# Fitting an antibody Fv to a PTS IIA subunit

A glutamine on a helix, with hydrophobic residues a turn away and charged ones on either side, marks the centre of this site. The target is the PTS lactose/cellobiose transporter subunit IIA from Clostridium innocuum, and the binder is an antibody Fv.

Target sequence: MDDEIVECSMDMILNAGNARNACFQALEKMKDFSFCEAAELLEQAKQNILKSHQAHTGYMQKSIQQEQNEYCVLFAHAQDTLMTINTEINLTGYMMDIFRHYDERIRQLEAVIEKG

Starting design: VH: EVKLHQSGAELVNPGASVKISCKAPGYTYTAYFNEWVKQRPGHGLEWIGEIFTLFGTTNYNEKFKDKATFTADTSSNTAYMQLSSLTSDDSAVYYCAKGLYKYWGQGTTVTVSS VL: DIELTQSPSSMYASLGERVTITCKASQDVKGRFNWFQQKPGKSPKTLIYHTTDRTDGVPSRFSGSGSGQDYSLIISSLEFEDMGIYYCLQERYVPETFGGGTKLELK

In silico complex, binder last:
């Protein structure tokens, strides 16, 4: 197993893991209706997943230039990890938009009750 | 960013009435407090009142109870404020705000001549 | 009516300075408290609602705190774009009432 593919795979997993941690922290902030903080954490997640994508792209370009295209279980795991976490980040973005809208509606109704 | 669209500036005679519109384009949720705010130069911000558009219920600042009348058309997502018996003290910029101040209109300048 | 006593009425501050604007309500307003920024010739912009919650797009250097009758807006590190007039609002009781405003100017 080439040291370079192992190092690339570990870089991909590390950056994707950091992205997932930030994404889960964003979800925790959404539970407290802290959408501004959640949005900041989600942006951090997107920046970390971008680093993971850049490592993946860099290795794939080098592999093509050197005509190396060998299967590596660790790299396959790294790709699966990257793609899975990227989906979680995208879904969290949609969830944030949905829950923010409902939070607005709930706050209007709370104001009606308070003023009545 | 969603912005409220208010009707244009008004130059009117004393004793006249004016009706200001406030439209929230492209937003389909119609159950909002629509707030009306007055600003005269050097006087800060003054709350006129509000309408809850789903039920048409209103709360007025006592100072404006005989000056302002609120209505809403939920089918067009538009709120209205009519100001009656205008005097020079009514010359101001009038703002609408919606969603408990989440969205603000651009303001409508009303000028009551001499 | 709930009176909001906003302090200071005006102030000068340097870039990077921590700025605190306060607002005292004449009675408990249950945290239904908002902060607005208004620049010359523009509509007000909501910075903080429900005492502590930032509106989307508002920088993290803005924060709100308080409870009961005492509320504060804090700018942790002043930037040039933060110049303008700041208003507080209580929205718990009818009529809703604004503070007198705070004009923030560059030193």

Binder residues carry a VH or VL prefix and are numbered sequentially along each chain; unprefixed residues are the target's. Structures and outcomes are computed, not measured, with binding judged from predicted interfaces.

The glutamine is Q108. At the start, VH loops surround it and reach A111 and V112, while salt bridges tie the Fv to E40, R100, E104, R107, E114 and K115. Each round modifies the best design so far, called the reference.

## Round 1: VH F33->L

VH F33->L leaves predicted binding flat against the reference. This CDR-H1 residue keeps its backbone hydrogen bond to Q108. Phenylalanine covers A111, V112 and K115, whereas leucine rests on Q108 and V112, so a smaller hydrophobic side chain appears sufficient. The change is not kept.

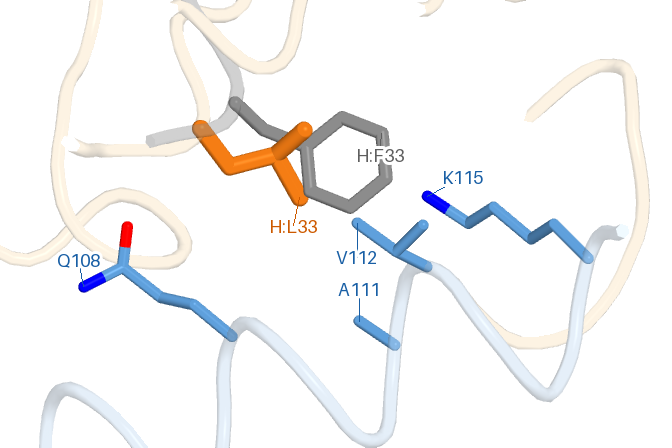
VH F33->L beside Q108, A111, V112 and K115, with the old side chain gray, the new one orange and target residues blue. Throughout, dashed lines are the polar contacts of just the one model drawn; the description keeps to bonds found in a majority of the models.

## Round 2: VL D56->L

Introduced into this binder, VL D56->L is an improvement for predicted binding. The CDR-L2 aspartate forms a salt bridge with R100, and leucine instead lies against that arginine. Exposed salt bridges often yield little because water competes for both charges, so nonpolar contact may be worth more here. This becomes the reference.

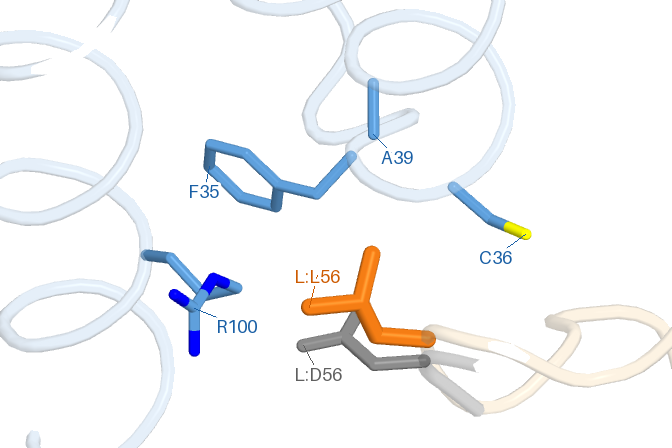
VL D56->L with F35, C36, A39 and R100.

## Round 3: VH F52->V, VH F55->L, VL K30->R, VL D53->Q

If VH F52->V, VH F55->L, VL K30->R and VL D53->Q are made, the Fv is expected to bind better. In CDR-H2, VH V52 largely withdraws from V112 while VH L55 settles onto it. VL Q53 trades a salt bridge with R107 for faint contact with D32, F33 and S34, and VL position 30 stays off the target. Elsewhere, VH Y32 gains L109. No single change can be credited, and all are carried forward.

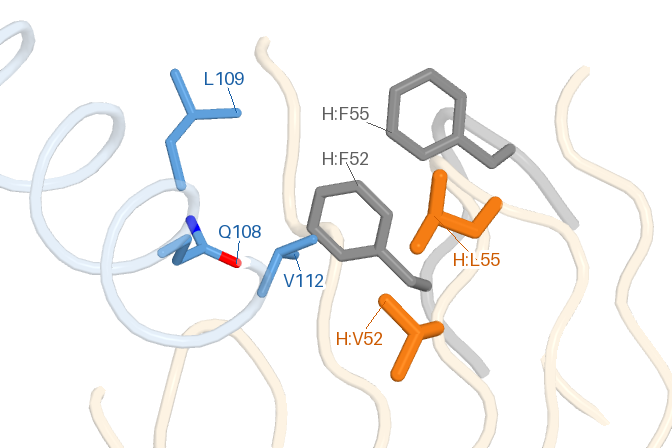
VH F52->V and VH F55->L near Q108, L109 and V112.

## Round 4: VH F33->E

VH F33->E sends predicted binding down against the reference. Glutamate only grazes Q108, A111 and V112, which the ring covers, and both the K115 contact and the backbone bond to Q108 disappear. A carboxylate is probably costly to bury against this largely nonpolar patch. Phenylalanine stays.

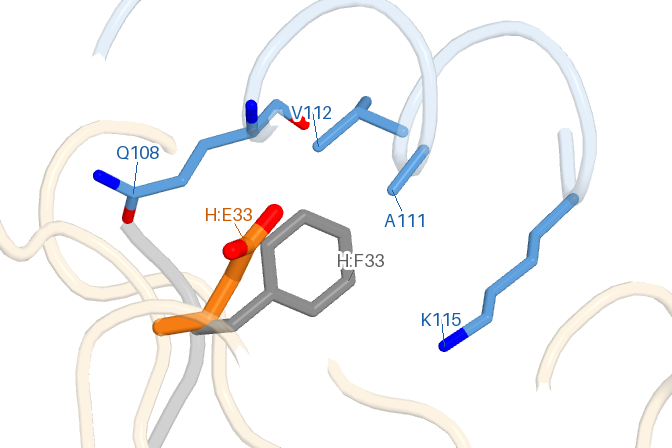
VH F33->E with Q108, A111, V112 and K115.

## Round 5: VH V52->P, VH Y103->F, VL E91->D, VL R92->K

Together, VH V52->P, VH Y103->F, VL E91->D and VL R92->K are a setback for modelled binding. In CDR-L3, VL R92 hydrogen-bonds to the backbone of E114, which lysine hardly reaches; VL position 91 remains marginal to K115. The VH changes remove light contacts with V112 and E104, and VH F33 loses its bond to Q108. The lost hydrogen bonds may explain the drop, though no change is isolated. None is kept.

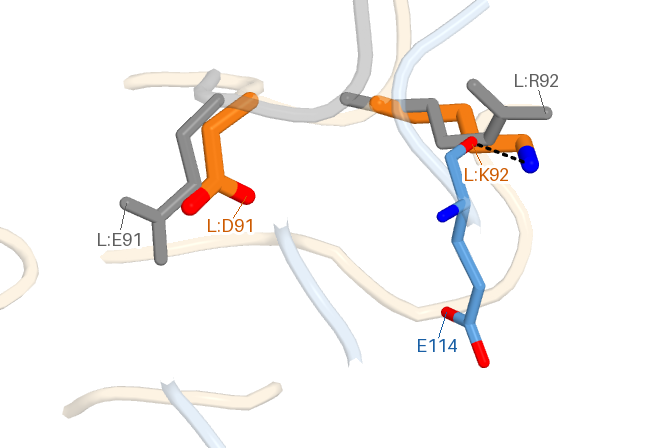
VL R92->K and VL E91->D with E114.

## Round 6: VH Y29->S, VH A31->I, VH F33->I, VL T55->M

With VH Y29->S, VH A31->I, VH F33->I and VL T55->M, the Fv is predicted to bind about equally well. VH I33 gives up A111 and K115 but holds Q108 and V112. VH S29 loses the tyrosine's contact with H101, while VH I31 and VL M55 merely brush Q108 and C36, like their predecessors. New hydrogen bonds from VH T30 and VH Y103 to E104 may offset the losses. The reference stands.

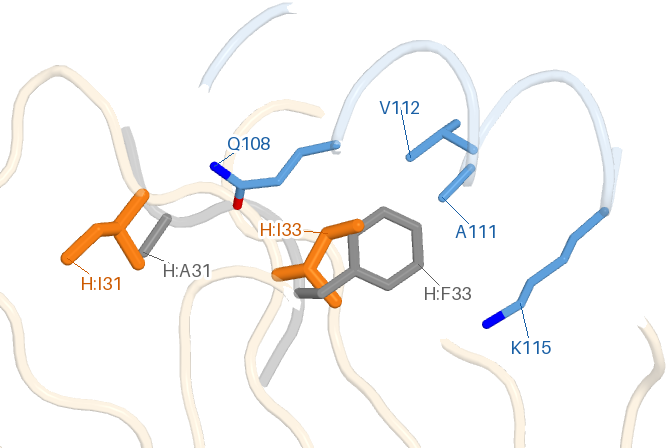
VH F33->I and VH A31->I near Q108, A111, V112 and K115.

## Round 7: VH Y29->S, VH T30->D, VH F33->I, VL T55->M

VH Y29->S, VH T30->D, VH F33->I and VL T55->M leave computed binding level with the reference. VH S29 lets go of H101, while VH D30 hydrogen-bonds to it and meets R105. The aspartate also sits near E104, where repulsion could cancel the gain. VH I33 and VL M55 behave as before. The set is not adopted.

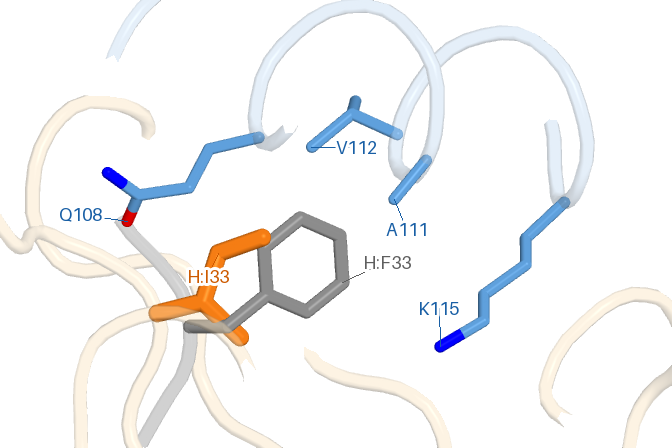
VH F33->I with Q108, A111, V112 and K115.

## Round 8: VH F33->L, VH L54->Y, VH L100->A, VL V94->E

In combination, VH F33->L, VH L54->Y, VH L100->A and VL V94->E are a large setback for predicted binding. VH L100 in CDR-H3 lies across R107, Q108 and A111, a surface alanine is too short to cover. VH Y54 loses slight contacts with L109 and V112, while VL E94 moves against K115. Since VH F33->L alone is neutral in round 1, shortening VH L100 is a plausible but unproven cause. All are discarded.

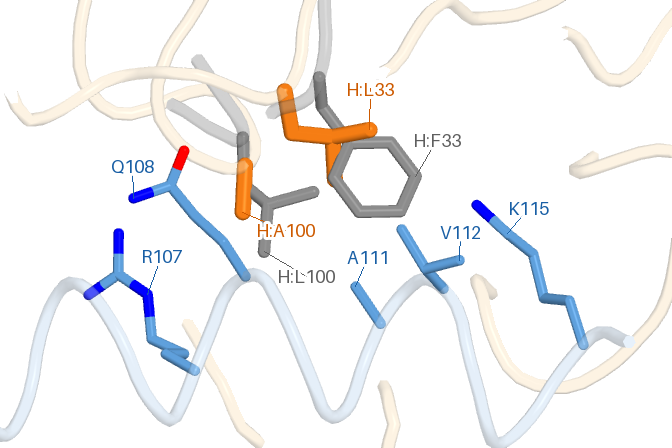
VH F33->L and VH L100->A with R107, Q108, A111, V112 and K115.

## Round 9: VH Y32->F, VH F33->L, VH Y103->F, VL L56->I

If VH Y32->F, VH F33->L, VH Y103->F and VL L56->I are made, binding is expected to be much the same. Both CDR-H1 positions keep their backbone bonds to Q108, and VH F32 adds R105. VL I56 extends from R100 to F35 and C36, while VH F103 loses a faint contact with E104. These conservative changes seem to preserve the essentials, and the reference remains.

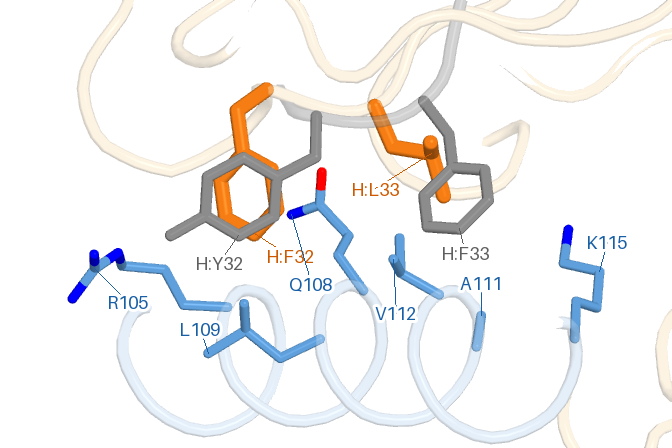
VH F33->L and VH Y32->F along the helix from R105 to K115.

## Round 10: VL H50->Y

VL H50->Y leaves predicted binding flat. Neither side chain at this CDR-L2 position consistently reaches the target in these models, and VL L56 loses R100 at no evident cost. Histidine stays.

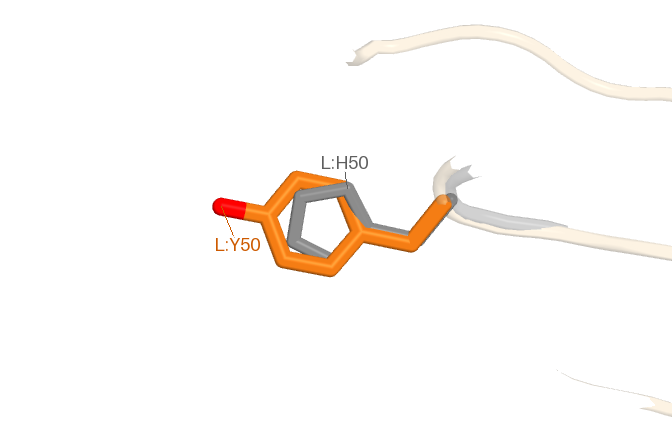
VL H50->Y, with no target residue near enough to draw.

## Round 11: VH A31->Y

Introduced into CDR-H1, VH A31->Y is neutral for modelled binding. Tyrosine, like alanine, only skims Q108, so its ring apparently finds little to cover. VH Y103 gains a hydrogen bond to E104, but the change is not kept.

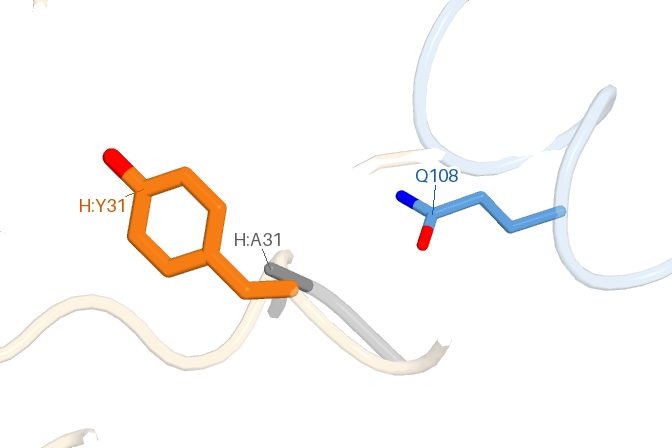
VH A31->Y beside Q108.

## Round 12: VH V52->F, VL T55->M, VL E91->Y, VL E96->D

With VH V52->F, VL T55->M, VL E91->Y and VL E96->D, the Fv is predicted to bind better. The restored VH F52 spans Q108, L109 and V112, where valine scarcely reaches V112, although VH L55 loosens its hold. VL Y91 exchanges a marginal approach to K115 for contact with A111. VL D96 preserves the salt bridge to K115, and VL position 55 still brushes C36. Aromatic cover of the nonpolar patch may explain the gain, but the changes are not separated. This becomes the reference.

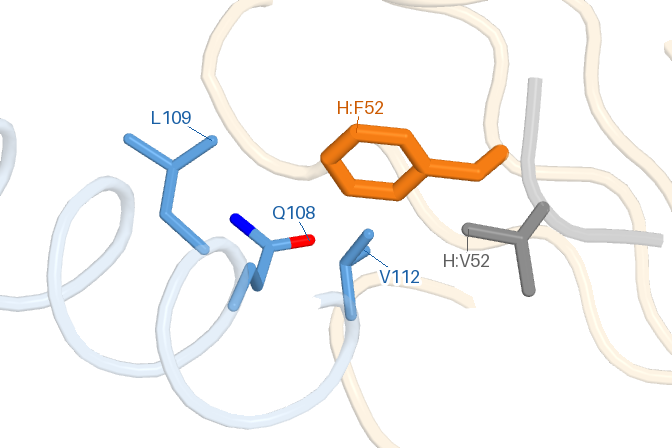
VH V52->F with Q108, L109 and V112.

## Round 13: VH A31->K, VH L55->T, VL R54->G, VL Y91->V

VH A31->K, VH L55->T, VL R54->G and VL Y91->V drive predicted binding far below the reference. VH K31 loses a backbone bond to E104 and brings positive charge near R105. VL G54 forfeits the salt bridge to E40 and most contact with C36, VL V91 leaves A111, and VH T55 drifts off V112. Repulsion and lost contacts probably add up. None is kept.

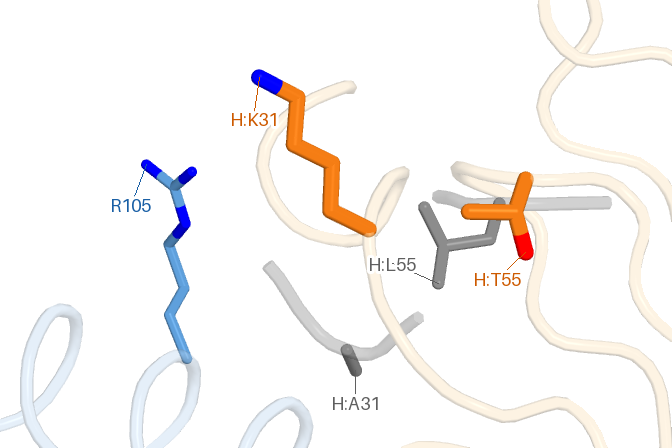
VH A31->K and VH L55->T with R105, the old binder overlaid on the new pose.

## Round 14: VL H50->Y

In this reference, VL H50->Y is a neutral change for computed binding. Histidine now lies against R107 and hydrogen-bonds to it. Tyrosine keeps the contact without the bond, suggesting that the bond contributes little. Histidine stays.

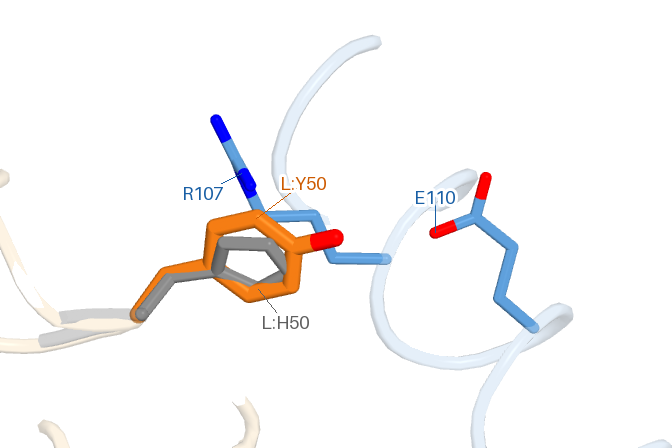
VL H50->Y near R107 and E110.

## Round 15: VH F33->I

If VH F33->I is made, the Fv is expected to bind about equally well. Isoleucine releases A111 but retains Q108, V112 and the backbone hydrogen bond. As with leucine, hydrophobic character seems to matter more than the ring. The reference is unchanged.

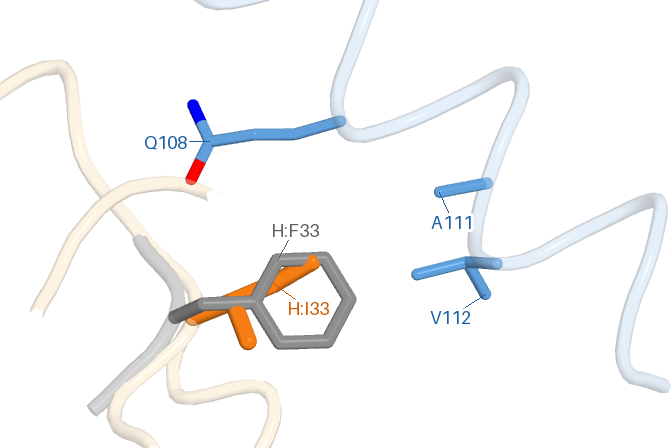
VH F33->I with Q108, A111 and V112.

## The resulting design

The best design overall comes from round 12: VH: EVKLHQSGAELVNPGASVKISCKAPGYTYTAYFNEWVKQRPGHGLEWIGEIFTLLGTTNYNEKFKDKATFTADTSSNTAYMQLSSLTSDDSAVYYCAKGLYKYWGQGTTVTVSS VL: DIELTQSPSSMYASLGERVTITCKASQDVRGRFNWFQQKPGKSPKTLIYHTTQRMLGVPSRFSGSGSGQDYSLIISSLEFEDMGIYYCLQYRYVPDTFGGGTKLELK

It differs from the start by VH F55->L, VL K30->R, VL D53->Q, VL T55->M, VL D56->L, VL E91->Y and VL E96->D. Its predicted binding is far better, and its interface is modelled with confidence.

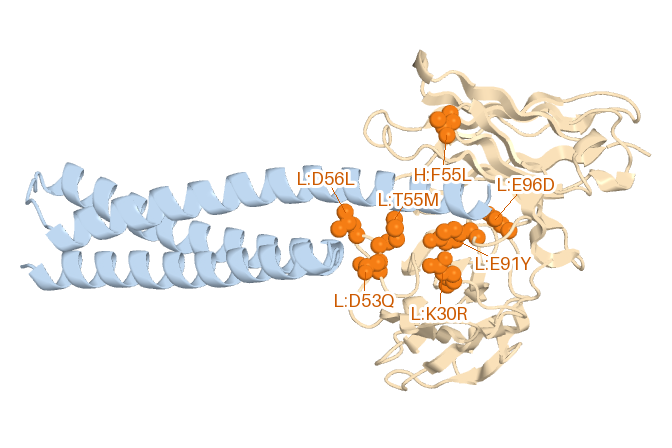
The whole final complex, with the target pale blue, the binder pale orange and side chains that differ from the start as orange spheres.

## What this target wants

The predictions favor a CDR-H1 backbone that hydrogen-bonds to Q108, with hydrophobic side chains over L109, A111 and V112. VH position 33 accepts phenylalanine, leucine or isoleucine. VH F52, VH L100 and VL Y91 complete the cover, though their value is inferred from grouped changes. Beside R100, VL position 56 does better with leucine than aspartate.

Around this core, the favored design pairs VL R54 with E40, VH K102 with E104, VL R32 and VL R92 with E114, and VH E50 and VL D96 with K115.

The predictions argue directly against glutamate at VH position 33. More tentatively, they discourage shrinking VH L100 or VL Y91, replacing VL R54 or VL R92, and placing positive charge beside R105.